Side-chain swaps in a nanobody against a Nitrospinota phosphoribosyltransferase

The starting design, a 125-residue nanobody, had no well-defined position on its target, a phosphoribosyltransferase from Nitrospinota. All structures and effects on binding were computed, and none was tested experimentally.

Target sequence: MFSRIMKKGNFVLSSGVKSSYTYEYGDLSDAMNEAYCEMLLKKLLVWQKQHGKFSVVVGCETEGIRIGHQLSKLMNLPFYIMPKKRLDYAQIAASPHSAETHWLIVDDIVTTGHSFIRAVDYLEVEEKPETITFACMIKRNPANLDYSAVQGDPEKEQLMVPDERMDFIDKRLVALYSEE

Starting design: EVQLVESGGGVVQPGGSLRLSCAASGFTSSIYGMYWYRQAAGIERELIASIYWYYEDHYVDSVKGRFTISRDNSENTMYLQMNSLRAEDTGLYYCAKKGFSSDESTGRLRWYHYWGQGTLVTVSS

This is the structural model for those sequences.
């Protein structure tokens, strides 16, 4: 699944970690995005039966916006954008108050969950939802990456240490496609 | 149990420098999502600096360019380097950590705030 947007080559991720391939979810047409969102929705509906209904959809900037917006329409839920920069807290502060306590946070591709960690850090400051669930189209296997270029950089090596938030994310993640 | 212990407070002249430390224990992971607050006499605590895993550090306008937050994850210690100190920086300085836990059976979140006891900074001639 997603082979049509996979590109082989020599890629360096923002962390300095190397990969022999990447996915370009933004290259998908709106029609293909809608079709994948319907497939992801089926998994999310099963999740809701076991874990409770969502009350709001939050799309991570940038590629999670299109996915999150489509899911919010399909589920008839409010939609909000999680920005990359924390300094824009007031721009998001139009969020619903006590009635929207069950958040679904969405991104396109998740490797280690760092974008979701950023979202959780935001919620610790601004909002305190009762539950959080995460969703993505593609969960990459971190073992498929080359870490040799970041060894010896103490700050980047510490980013590879498990975080209690990352364990929480893994237990509450719904992925359409997960790498082996 | 989670514990936060501040140190490094003292008396300093205007224009001077101090380095505060916050030693954290009882966590199972690296220090991220931590904060410095200060409280002057008769005033509510004010958030002055934040450090996060994947965000730029945040500072209140009154300390930007003068204070620097940092961390040493190998020692679970957060620092606040305070330069160009002014009389209005006098106060009790607290470190804090916010976090959450989840009930595995229900998925419900419980949000926590942890505070140190504070370290006193006095800026006077």
């Amino acid at each position: 699944m997603f082979s049509r947007i996979m590109k082989k080559g020599n890629f360096v991720l923002s962390s300095g970690v190397k990969s022999s391939y990447t996915y370009e979810y933004g290259d998908l047409s709106d029609a293909m995005n809608e079709a994948y969102c319907e497939m992801l929705l089926k998994k999310l509906l099963v999740w809701q039966k076991q874990h409770g209904k969502f009350s709001v959809v939050v799309g991570c900037e940038t590629e999670g916006i299109r996915i999150g917006h489509q899911l919010s329409k399909l589920m008839n839920l409010p939609f909000y954008i999680m920005p990359k920069k924390r300094l824009d807290y007031a721009q998001i502060a139009a969020s619903p108050h006590s009635a929207e306590t069950h958040w679904l946070i969405v991104d396109d591709i998740v490797t280690t969950g760092h974008s979701f960690i950023r979202a959780v850090d935001y919620l610790e400051v601004e909002e305190k939802p009762e539950t959080i669930t995460f969703a993505c189209m593609i969960k990459r296997n971190p073992a498929n990456l080359d870490y040799s270029a970041v060894q010896g950089d103490p700050e980047k090596e510490q980013l590879m240490v498990p975080d209690e938030r990352m364990d929480f994310i893994d237990k509450r993640l719904v992925a359409l496609y997960s790498e082996e | 149990e989670v514990q936060l212990v501040e140190s490094g407070g003292g008396v300093v002249q205007p224009g001077g420098s101090l380095r505060l430390s916050c030693a954290a224990s009882g966590f199972t992971s690296s220090i991220y999502g931590m904060y410095w607050y200060r409280q002057a006499a008769g005033i509510e605590r004010e958030l002055i600096a934040s450090i996060y895993w994947y965000y730029e550090d945040h500072y209140v306008d009154s300390v930007k360019g003068r204070f620097t937050i940092s961390r040493d994850n190998s020692e679970n210690t957060m620092y606040l380097q305070m330069n160009s100190l002014r009389a209005e920086d006098t106060g009790l300085y607290y470190c804090a950590k916010k976090g959450f836990s989840s009930d595995e059976s229900t998925g419900r979140l419980r949000w926590y705030h942890y505070w140190g006891q504070g370290t006193l900074v006095t800026v006077s001639s």

Numbering runs sequentially along each chain rather than by an antibody scheme. Each trial made swaps in the current lead, the best binder so far, and was compared with it.

1. Following W53F/Y55G/H58Y/S101K, the binder was predicted to bind less tightly than the starting design. The swaps altered three CDR2 rings and added a positive charge to CDR3. Neither design could be placed reliably, so contacts offered no explanation.

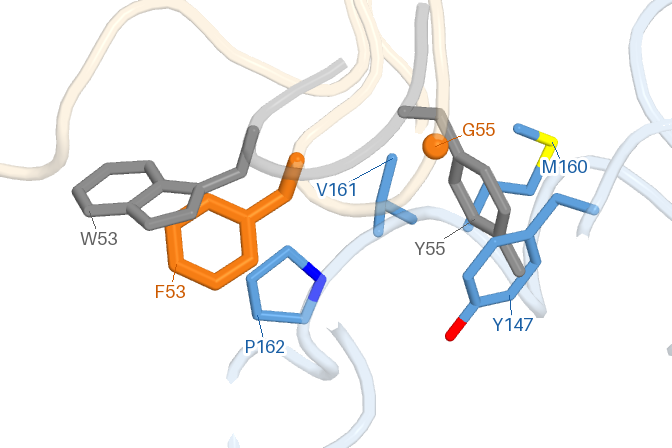
W53F/Y55G near target M160 and V161, with the old binder laid onto the new pose (old side chains gray, new ones orange, target residues blue). In every panel, a dashed line is a polar contact in that particular model; the description keeps to bonds found in a majority of the models.

2. When W53Y/H113W was put into the binder, predicted affinity fell. With a smaller aromatic in CDR2 and a larger one in CDR3, its position remained uncertain, and the starting design stayed the current lead.

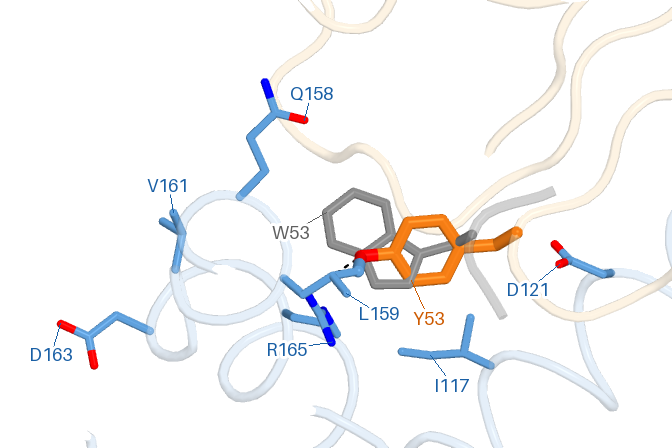
W53Y near target I117, D121 and L159.

3. The modeled effect of S30T/Y35W/G99A/F100R on binding was detrimental. These swaps added bulk to CDR1 and exchanged a CDR3 ring for a charge. Again no dependable interface emerged, and they were dropped.

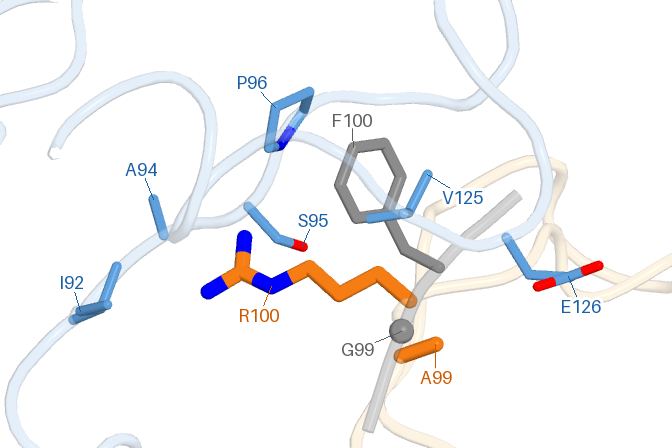
G99A/F100R near target I92, P96 and V125, with the old binder laid onto the new pose.

4. Variant S30R/Y55W had higher predicted affinity and became the current lead. The binder now adopted a defined pose. Its W55, in CDR2, lay against the target's P83–R86 loop and helical R118, D121 and Y122, and hydrogen-bonded to the R118 backbone. In CDR1, R30 hydrogen-bonded to the backbone of target V161. The broad indole plausibly anchored the binder between loop and helix, although neither swap was tested alone.

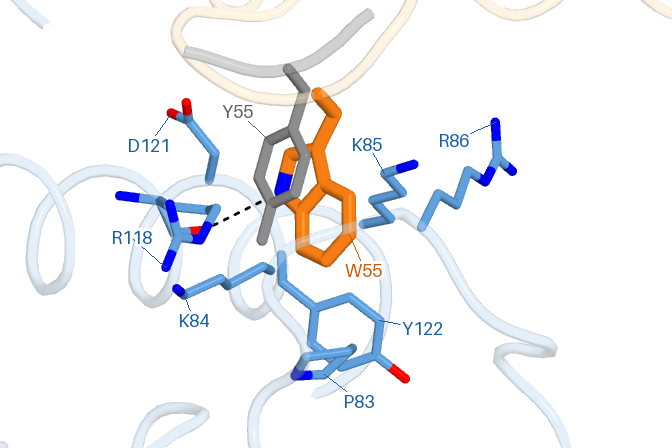
Y55W among target P83–R86, R118, D121 and Y122.

5. Against the current lead, S102W likely won on predicted binding, and it was carried forward. In CDR3, serine had touched target F168, whereas tryptophan covered both D167 and F168. The gain belonged to this swap alone and probably came from burying more of that helix's surface.

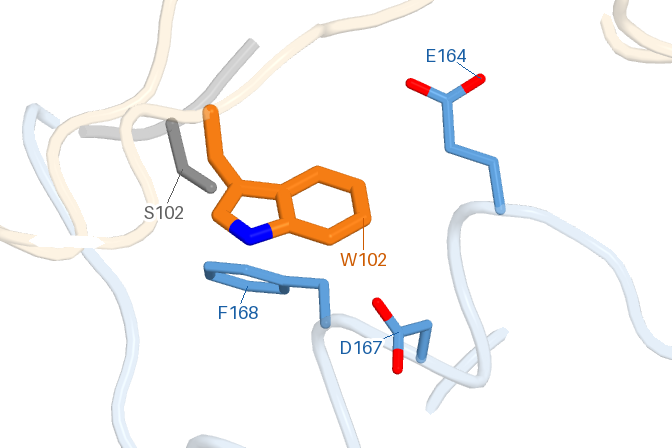
S102W beside target E164, D167 and F168.

6. Following Y52G/W102L, the binder was expected to bind less tightly, and the pair was discarded. Binder Y52 had packed against and hydrogen-bonded to target R86, while glycine only grazed target D121. Binder L102 kept target F168 but traded D167 for R172. Losing either aromatic may have outweighed a new hydrogen bond from binder K98 to the target V125 backbone.

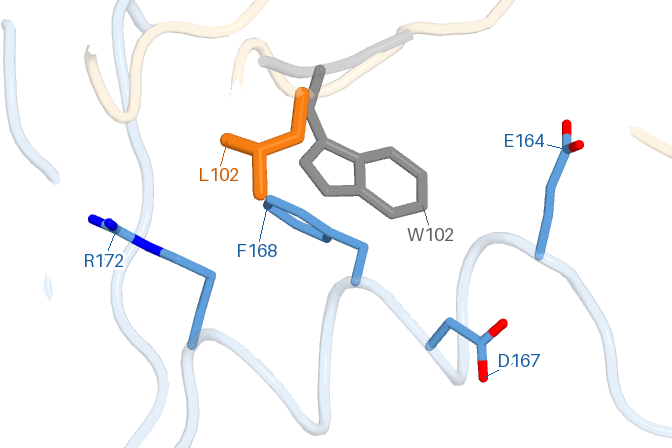
W102L beside target D167, F168 and R172.

7. When G33S/Y54L/H58Y/R108K was introduced, computed affinity rose, and all four swaps were kept. Binder L54 retained target H114 and I117 and exchanged L159 for R118. Binder K108 formed a salt bridge with target E130, which arginine had only brushed, and binder S33 lightly touched target D121. Binder Y58 gave up histidine's hydrogen bond to target R86. Elsewhere, binder R30 and W53 gained hydrogen bonds to the target backbone, so no single change could take the credit.

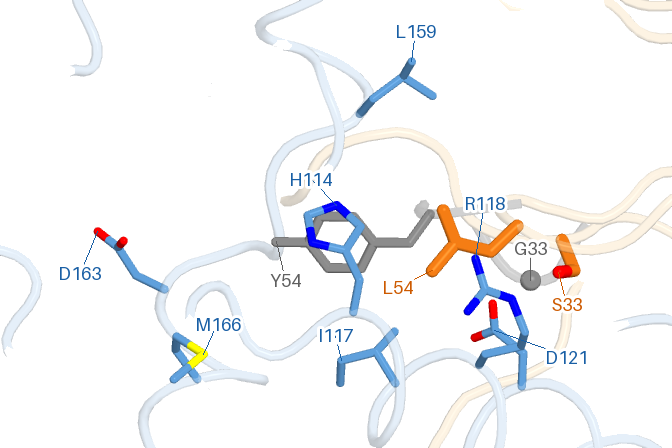
G33S/Y54L near target H114, I117, R118 and D121.

8. The predicted effect of K98H/W111N was strongly detrimental, and the current lead stood. Binder K98 had rested on target E124, while binder W111 had covered target L123, E124 and P129 and hydrogen-bonded to the P129 backbone. The variant lost its defined pose altogether, suggesting that one or both CDR3 side chains held the binder in place.

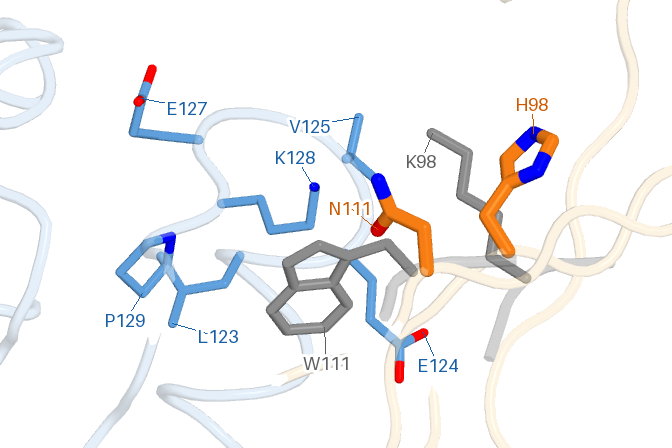
K98H/W111N near target L123, E124 and P129.

9. Variant Y58S/W111H showed lower modeled affinity and was set aside. Binder H111 preserved the hydrogen bond to target P129 but lost tryptophan's packing, which hinted that the bond alone was insufficient. Binder S58 skimmed target R86, where tyrosine had made no stable contact, and binder E56 lost its hold on target L87.

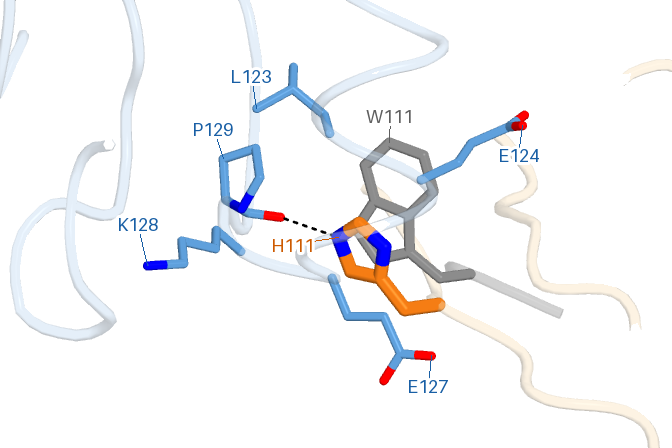
W111H beside target L123, E124 and P129.

10. Against the current lead, Y52W/H113D won on predicted binding by a wide margin and took its place. Binder W52 gave up tyrosine's contacts with target R86 and settled against L87 and D121. Binder D113 formed a salt bridge with target K128, where histidine had lacked a steady partner. Binder Y35 and E56 also gained hydrogen bonds to target E124 and K85, respectively, while those to target E157 and Q158 disappeared. Better loop packing and charge pairing may both have contributed.

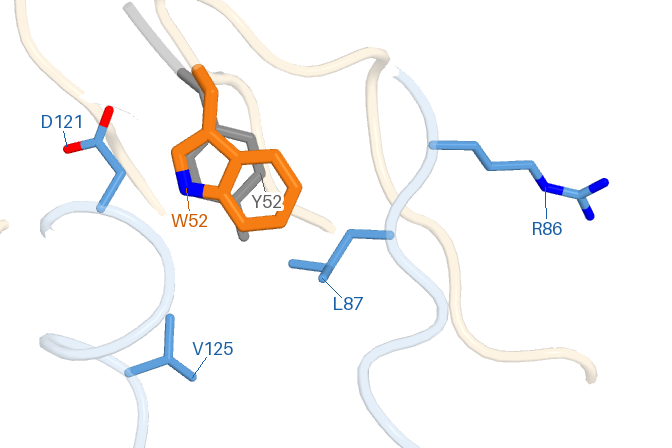
Y52W among target R86, L87, D121 and V125.

11. Following L54K/W102V, the binder was predicted to bind far less tightly, and neither swap was kept. Binder K54 touched target H114 and L159 but lost I117 and R118, perhaps because a positive charge suited neither the isoleucine nor the arginine. Binder V102 reached only target F168, giving up D167 and K171. Binder W55 also slipped off target M82 and P83.

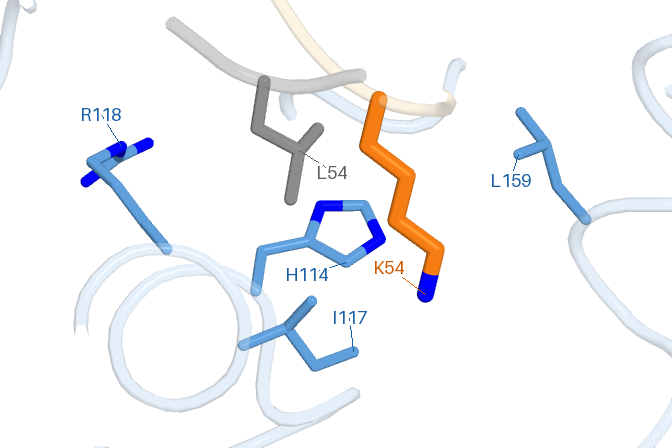
L54K near target H114, I117, R118 and L159.

12. When Y58M was put into the binder, modeled affinity fell, so tyrosine stayed. In the current lead, Y58 had come to lie against target Y89. Methionine met target R86 instead, and the backbone hydrogen bond between binder E56 and target K85 vanished. The aromatic contact may have helped align CDR2 with the target loop.

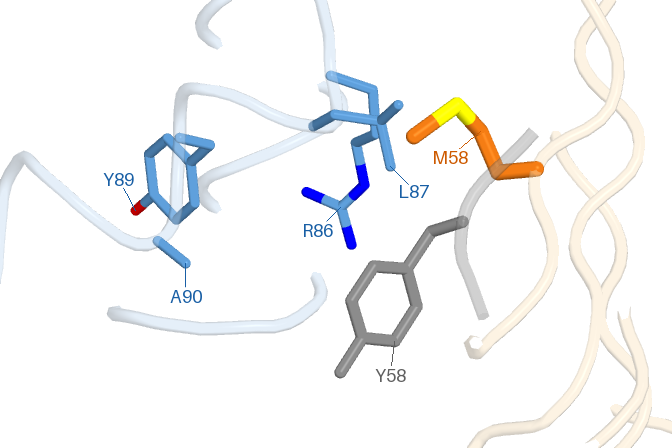
Y58M near target R86, L87 and Y89.

13. The computed effect of E56D/W102Y was about neutral, leaving the current lead unchanged. Binder D56 kept the hydrogen bond with target K85, as suited a bond between backbones. Binder Y102 packed against target F168 and hydrogen-bonded to D167, possibly offsetting the lost contact with K171. Binder K97 also came near the like-charged target R165.

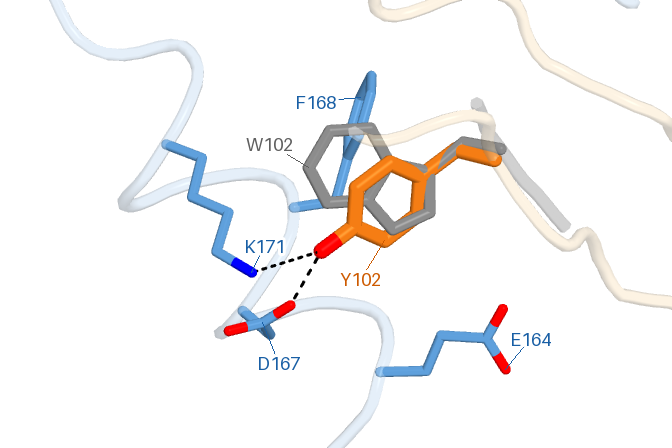
W102Y beside target D167, F168 and K171.

14. Variant W55Y/D113N had much lower predicted affinity and was dropped. Binder Y55 still hydrogen-bonded to the target R118 backbone, but its smaller ring no longer reached M82, P83 or L87. The uncharged binder N113 lost the salt bridge to target K128, and the backbone bond to target K85 also broke. The costs of the two swaps could not be separated.

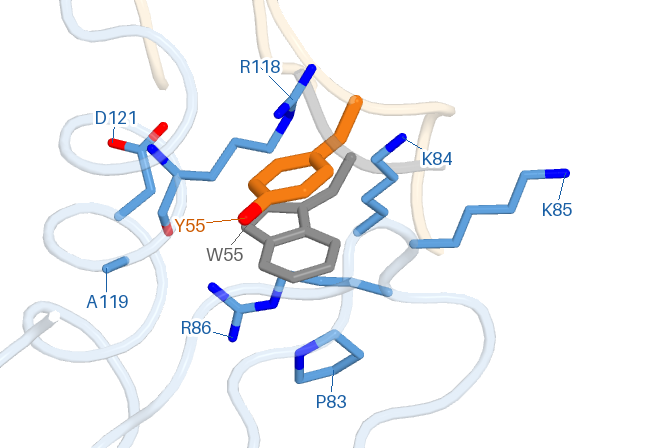
W55Y among target P83–R86 and R118.

15. Against the current lead, Y35H/W55F likely lost on modeled binding and was not adopted. Binder H35 forfeited tyrosine's hydrogen bond to target E124 and scarcely reached V125. Binder F55, lacking a side-chain donor, lost the hydrogen bond to target R118, along with packing against M82, P83 and L87. Gains that included a salt bridge from binder R30 to target D163 apparently did not compensate.

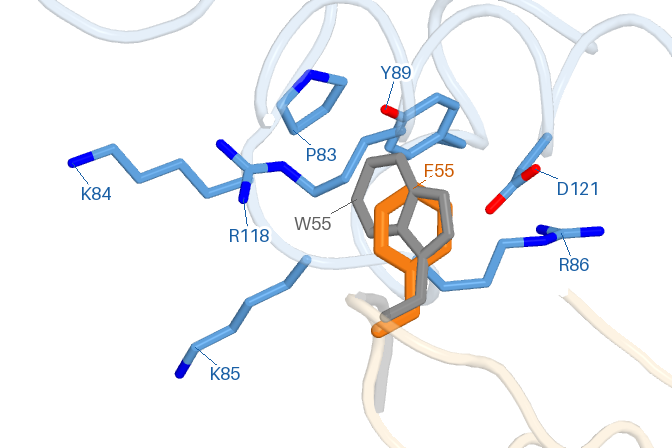
W55F among target P83–R86, Y89 and R118.

16. Following L54K/K98L, the binder was expected to bind much less tightly, and the current lead was retained. The pose shifted, and binder K54 left target I117 and R118 for only glancing contacts. Binder L98 kept the packing against target E124 and V125 while removing a like charge near K128. Lysine at binder position 54, shared with trial 11, was thus the likelier cause, though it was never tested alone.

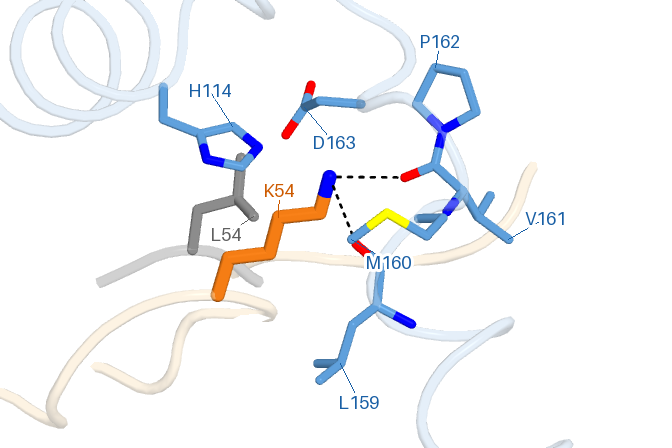
L54K near target H114, L159, V161 and D163, with the old binder laid onto the new pose.

The best design came from trial 10 and carried S30R/G33S/Y52W/Y54L/Y55W/H58Y/S102W/R108K/H113D. Its interface was modeled with confidence, and it was predicted to bind far better than the starting design.

Final design: EVQLVESGGGVVQPGGSLRLSCAASGFTSRIYSMYWYRQAAGIERELIASIWWLWEDYYVDSVKGRFTISRDNSENTMYLQMNSLRAEDTGLYYCAKKGFSWDESTGKLRWYDYWGQGTLVTVSS

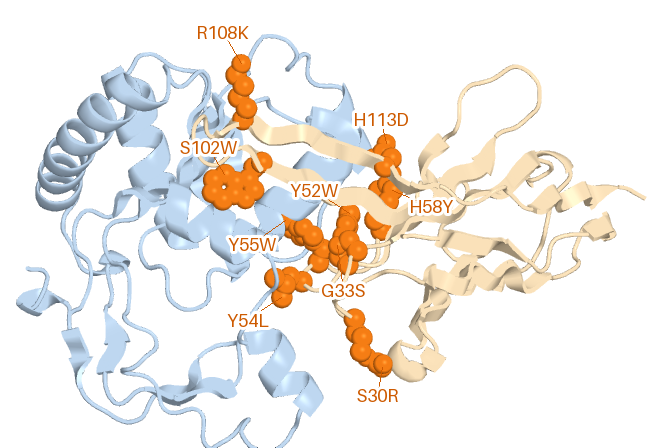
The final complex, with the target pale blue, the binder pale orange and side chains that differ from the start as orange spheres.

The predictions favored a largely hydrophobic CDR2 set between the target's P83–L87 loop and H114–V125 helix. Binder W55 spanned both, combining a broad ring with a hydrogen-bond donor. Around it, the preferred residues were W52 against target L87 and D121, L54 against target I117, and Y58 against target Y89. Binder position 56 bonded through its backbone and appeared to accept either acid, while binder S33 and Y35 supplied hydrogen bonds to target D121 and E124.

In CDR3, the models favored tryptophan, or perhaps tyrosine, at 102 over target F168, tryptophan at 111 over target L123 and P129, and an acid at 113 facing target K128. Binder F100 and L109 added packing around target F168, and binder E104 paired with target K171. The predictions argued against lysine at binder position 54, methionine at 58, aliphatic residues at 102, smaller side chains at 35, 52, 55 or 111, and loss of the charge at 113, although all but the methionine were judged in combination with other swaps.